Shaping a nanobody against a DUF4313 domain-containing protein

The target, a DUF4313 domain-containing protein: MKESIGNFKGDNLYLTVASYQNNKRIYVGVDTEEESYADLTINLTDLMIPDEDYIFVNGDMTRDLRNFLEEKGIISESIETYQYNMGKYDMVQVDFDLLKQYDPDGFKDFKETKSKDMEI

The starting nanobody: QVQLQESGGGLVQPGGSLRLSCAASGSISSFRTFGWYRQDPGKGRELVALIRNKGRTSYAGSVKGRFTISRDNAKNTVYLEMSSLKPEDTAVYYCNALRLGPGSLIEEFWGQGTQVTVSS

Numbering runs sequentially along each chain and follows no antibody scheme. All structures were computed, and each outcome is a predicted change in binding, with nothing measured.

The site lay largely on the target's strands, with Ala18, Tyr20 and Tyr27 offering nonpolar surface and Asp31, Glu35, Asp39 and the loop residue Asp60 offering negative charge. All three binder CDRs touched the target, as did the framework. Each step made swaps in the current lead, initially the starting nanobody.

Step 1 was R32Y/L50A/L100R, which honestly looked like a wash in the prediction. Binder Tyr32 kept the hydrogen bond to target Tyr27 but lost the salt bridge to Asp31, and Ala50 let go of target Asp60. The new Arg100 paired with Asp31, perhaps compensating. The swaps were dropped.

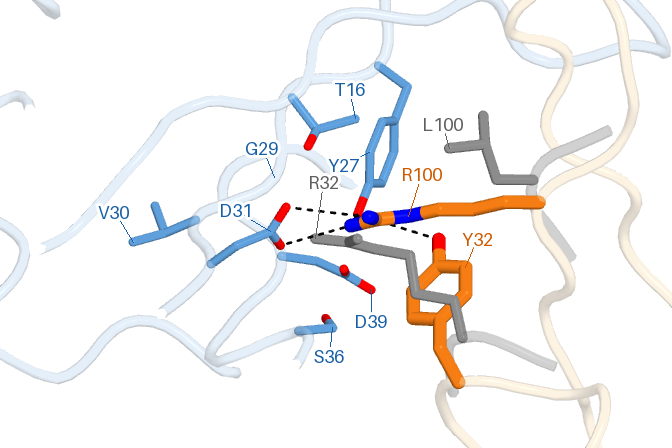
R32Y and L100R near target Thr16, Tyr27 and Asp31, with old side chains gray, new ones orange and target residues blue. In every panel, a dashed line is a polar contact in that particular model; some don't hold up in repeat predictions, and the text doesn't count them.

Step 2, I106W, was predicted to render the binder far less potent. In CDR3, Ile106 had rested against target Ala18, Tyr20 and Tyr27 while its backbone bonded to Ser19 and Gln21. The variant could not be placed reliably; tryptophan was probably too bulky.

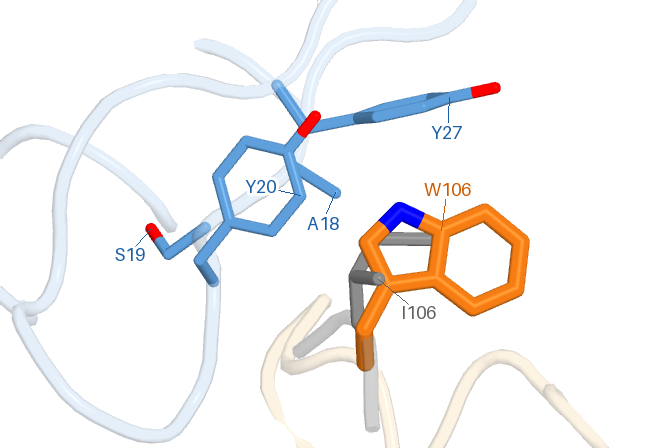
I106W beside target Ala18, Tyr20 and Tyr27.

Here was the deal with step 3, R32S/K54R/R56F: predicted binding was worse. In CDR1, Ser32 no longer reached target Tyr27 or Asp31, and in CDR2, Phe56 lost target Tyr37. A salt bridge from Arg54 to target Glu35 apparently could not cover those losses.

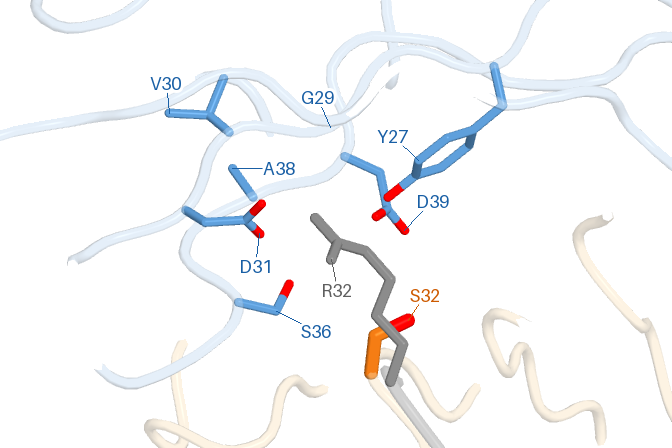
R32S near target Tyr27, Asp31 and Ser36.

With R32V/R52K/S104L in step 4, modelled binding worsened sharply, and no trustworthy complex emerged. The old side chains had bonded to target Asp31, Asp60 and Asp109, respectively, so blame could not be assigned to one swap.

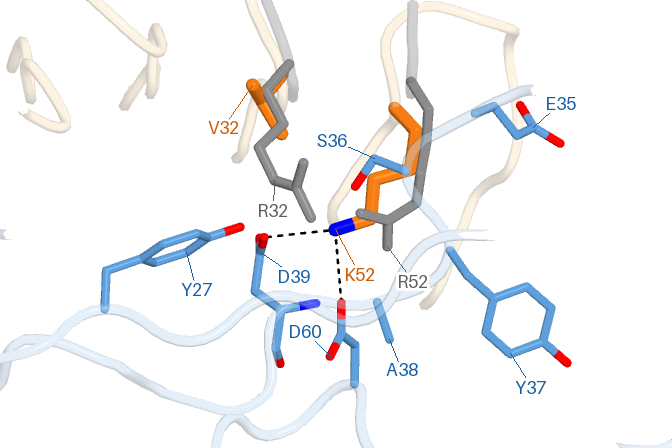
R52K and R32V near target Tyr27, Tyr37 and Asp60.

Step 5, S30G/T33S/N53S, looked like an improvement in the prediction and became the current lead. These positions made little or no contact before or after. Elsewhere, binder Arg32, Arg45 and Leu47 picked up target Thr16, Tyr89 and Asp60, respectively, so smaller side chains may have let the nanobody settle better.

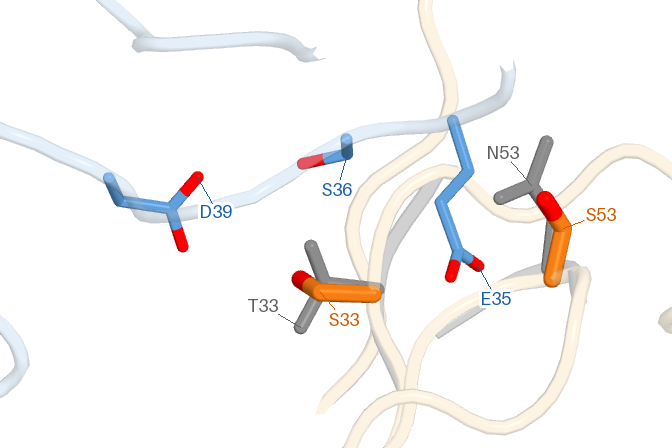
T33S and N53S beside target Glu35, Ser36 and Asp39.

Step 6, I106A, was expected to leave the binder less potent. Alanine kept both backbone bonds and contact with target Tyr20 and Tyr27, but lost Ala18. A methyl group probably covered too little of this nonpolar patch.

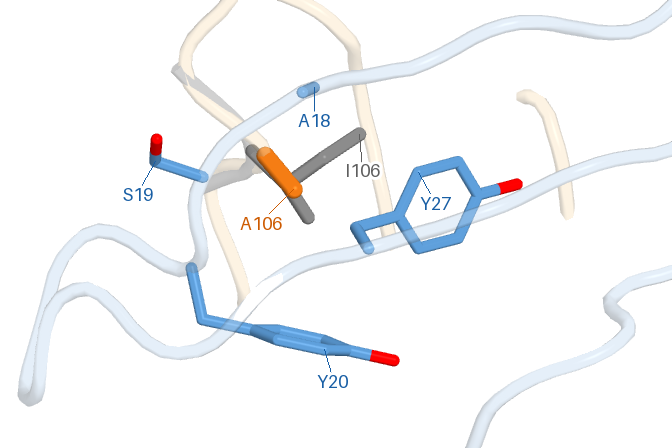
I106A beside target Ala18, Tyr20 and Tyr27.

As for L50P in step 7, it was predicted to bind about the same and was not kept. Proline lay against target Asp60 as leucine had. Binder Arg56 gained a salt bridge to that aspartate while Arg45 lost its bond to target Tyr89, among shifts that may have cancelled.

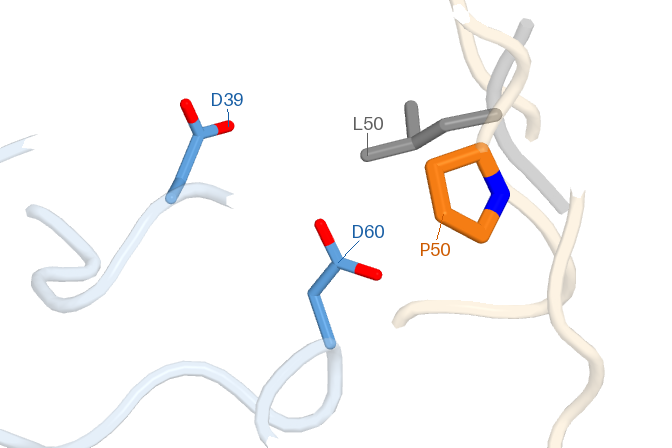
L50P near target Asp39 and Asp60.

With K54G/L100A/S104K in step 8, computed binding worsened greatly. Removing Lys54 cost a salt bridge to target Glu34 and most contact with Glu35, and Ala100 lost an already faint contact. Lys104 traded a hydrogen bond to target Asp109 for a salt bridge to Asp103. The individual effects could not be separated.

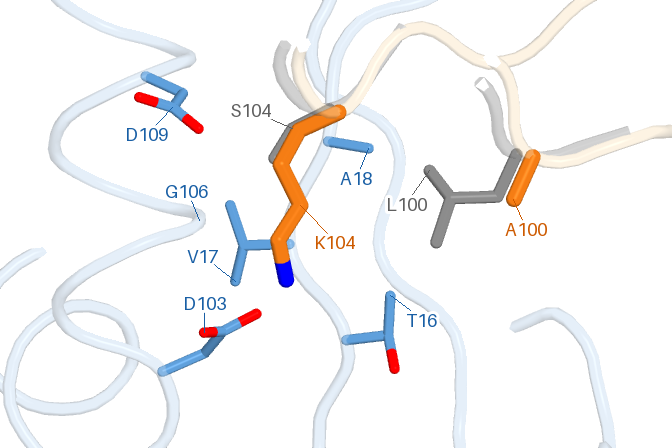
S104K and L100A near target Ala18, Asp103 and Asp109.

Step 9, E107H, looked like a wash when modelled and was set aside. Histidine leaned on target Gln21, which glutamate had only grazed, but the added contact brought no evident benefit.

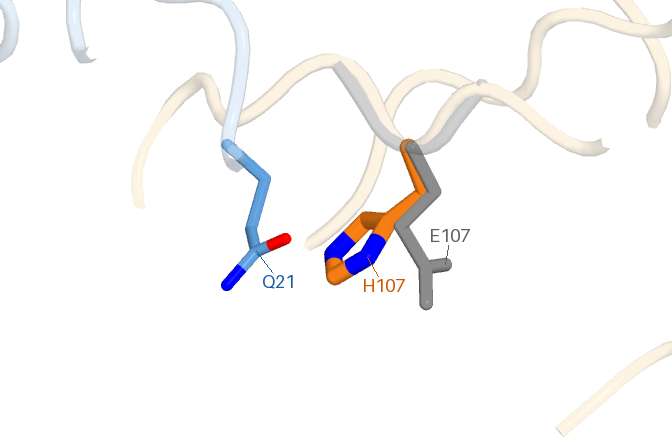
E107H beside target Gln21.

Step 10, K54N/S104T/I106S, was predicted to make the binder much less potent, with no dependable placement. Putting polar serine against target Tyr20 and Tyr27 was a plausible cause, though the other swaps also altered residues that had held target Glu35 and Asp109.

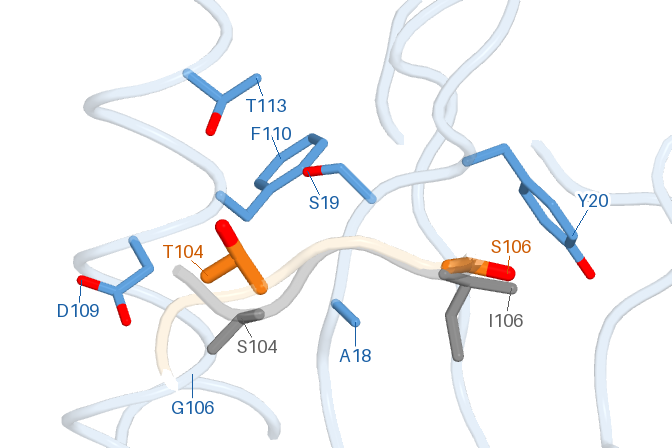
I106S and S104T near target Ala18, Tyr20 and Asp109.

The story of step 11, K54R/G55H/R56A, was weaker predicted binding. This stretch of CDR2 had engaged target Glu34, Glu35 and Tyr37, and now none of it held steady contact. Keeping a positive charge at binder position 54 did not suffice in this combination.

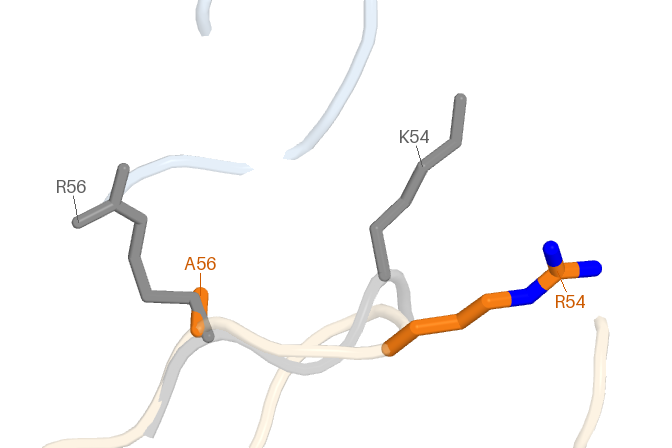
K54R and R56A, with the old binder laid onto the new pose and no target residue near enough to draw.

With S33T in step 12, predicted binding worsened. This reversal isolated one swap from step 5 and showed that serine contributed. Both residues only brushed target Asp39, but with threonine, binder Arg32 lost target Thr16 and Arg52 lost a hydrogen bond to target Ser36. The extra methyl may have nudged its neighbors.

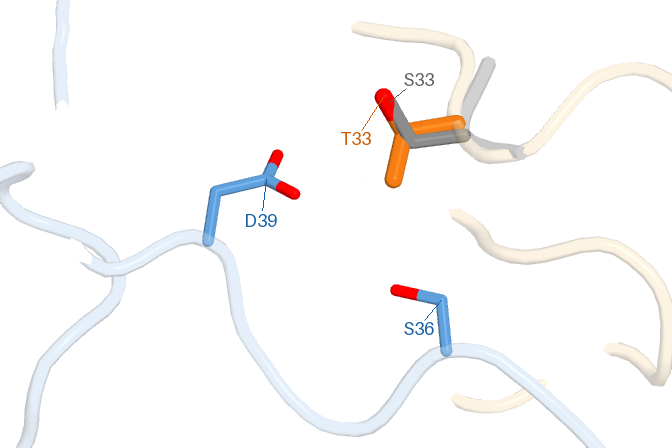
S33T beside target Ser36 and Asp39.

Step 13, R52F, looked like a gain in computed binding and became the current lead. Arginine had formed salt bridges with target Asp39 and Asp60; phenylalanine instead lay along Ser36, Tyr37 and Ala38. Binder Arg32 and Ser33 took over bonding to Asp39, which may explain why the charge was dispensable.

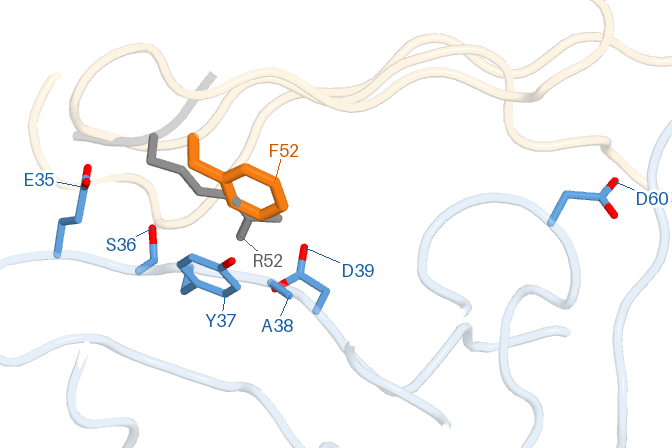
R52F along target Ser36 to Asp39, with Asp60.

Step 14, F52V, was predicted to leave the binder about equally potent, so Phe52 stayed. Valine kept only target Ser36 of the ring's three partners. The preceding gain may therefore have owed more to replacing arginine with something nonpolar than to the ring itself.

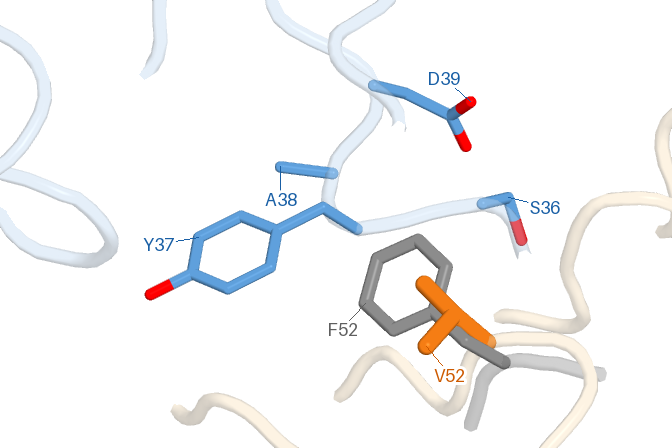
F52V beside target Ser36, Tyr37 and Ala38.

Here was the deal with step 15, R32N/L105Q/I106Q: predicted binding was far worse, and the pose was uncertain. Leu105 had been peripheral, but Arg32 had bridged target Asp31 and Asp39, and Ile106 had covered target Tyr20 and Tyr27. Losing both charge and hydrophobic packing was probably too much.

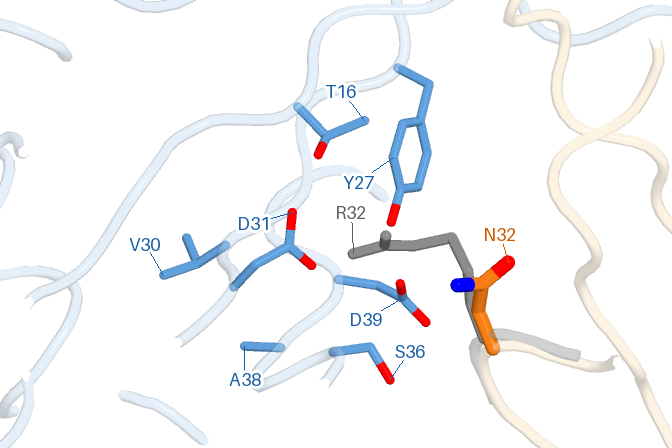
R32N, with the variant laid onto the earlier design's pose, near target Tyr27, Asp31 and Asp39.

With S53I in step 16, modelled binding worsened. Serine had hydrogen-bonded to target Ser36, whereas isoleucine found no stable partner, suggesting that this spot suited a small polar residue.

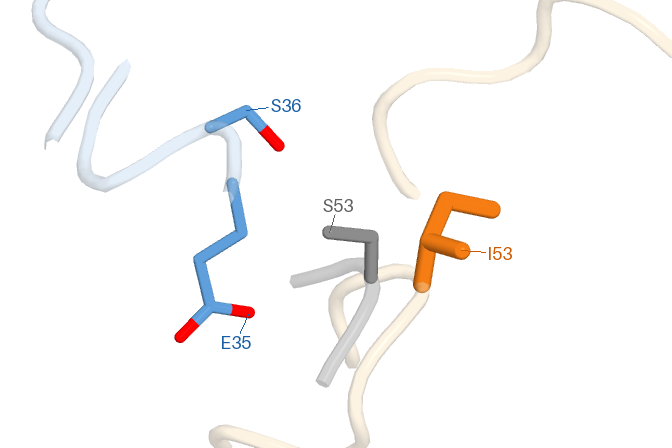
S53I beside target Glu35 and Ser36.

Step 17, L100I, honestly looked like a large step backward in the prediction. Leucine had skimmed target Thr16 and Ala18, and isoleucine skimmed Thr16 and Tyr27, while two framework contacts vanished and others appeared. These contacts did not explain so large a loss; branching near the backbone may have disturbed CDR3.

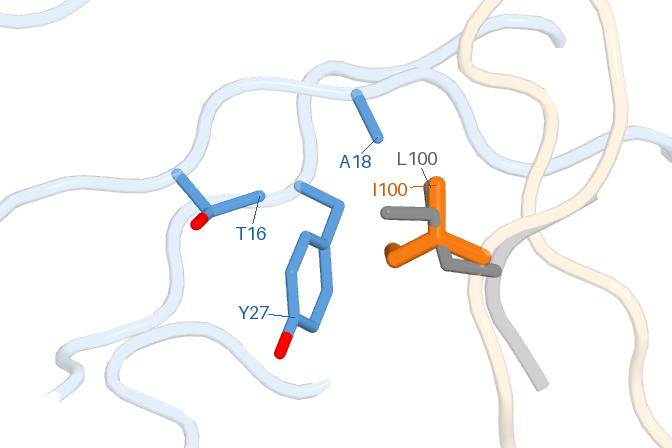
L100I near target Thr16, Ala18 and Tyr27.

Step 18, G101L, was predicted to render the binder more potent and became the current lead. Glycine had made no lasting contact, leucine only grazed target Gln21, and binder Ile106 lost target Ala18. The contacts left the gain unexplained, although replacing glycine may have steadied the loop.

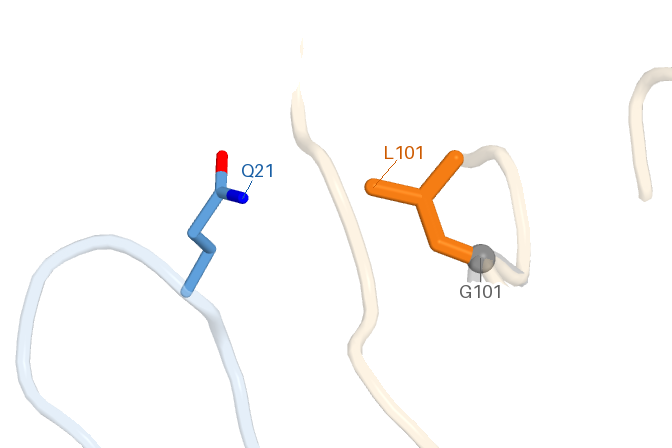
G101L beside target Gln21.

As for R56N in step 19, it was predicted to bind worse. Asparagine still touched target Tyr37, but hydrogen-bonded to its side chain instead of its backbone. Binder Arg32 lost its salt bridge to target Asp39 and framework contacts shifted, hinting that the shorter residue changed the overall seating.

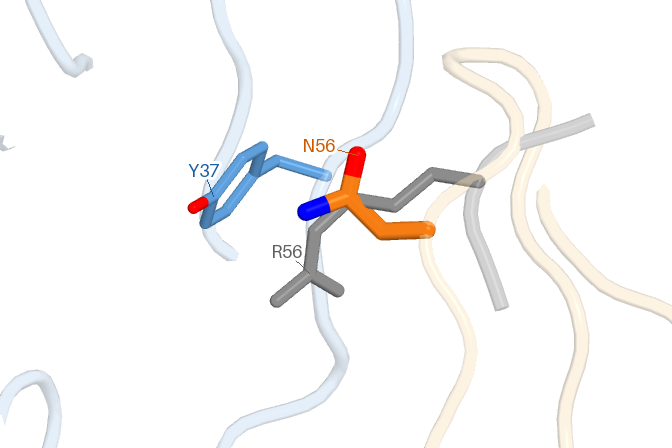
R56N beside target Tyr37.

The best design came from step 18 and carried S30G/T33S/R52F/N53S/G101L. It was predicted to bind far better than the start, with a confidently modelled interface.

Its sequence: QVQLQESGGGLVQPGGSLRLSCAASGSISGFRSFGWYRQDPGKGRELVALIFSKGRTSYAGSVKGRFTISRDNAKNTVYLEMSSLKPEDTAVYYCNALRLLPGSLIEEFWGQGTQVTVSS

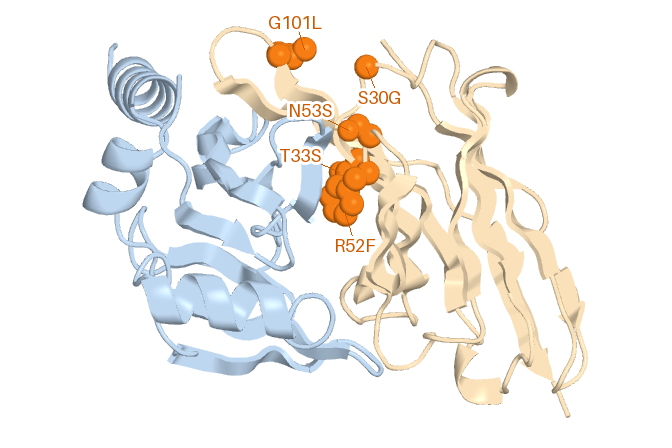
The whole final complex, with the target pale blue, the binder pale orange and side chains that differ from the start as orange spheres.

For this target, the predictions favored a medium-sized hydrophobic residue, binder Ile106, against target Tyr20 and Tyr27, and a long Arg56 reaching the backbone of target Tyr37. Binder Arg32 served target Asp31 and Asp39, Lys54 met target Glu35, and Ser104 bonded to target Ser19 and Asp109, though these three were changed only alongside other swaps. Framework Arg45, Glu46 and Leu47 held the target's Asn85 to Tyr89 stretch.

Around those contacts, the predictions favored small serines at binder positions 33 and 53, a nonpolar residue at 52, and leucines at 100 and 101, with some freedom at 50 and 107. They argued against tryptophan or alanine at 106, shortening Arg56, placing beta-branched residues at 33, 53 or 100, and replacing several main contact residues at once.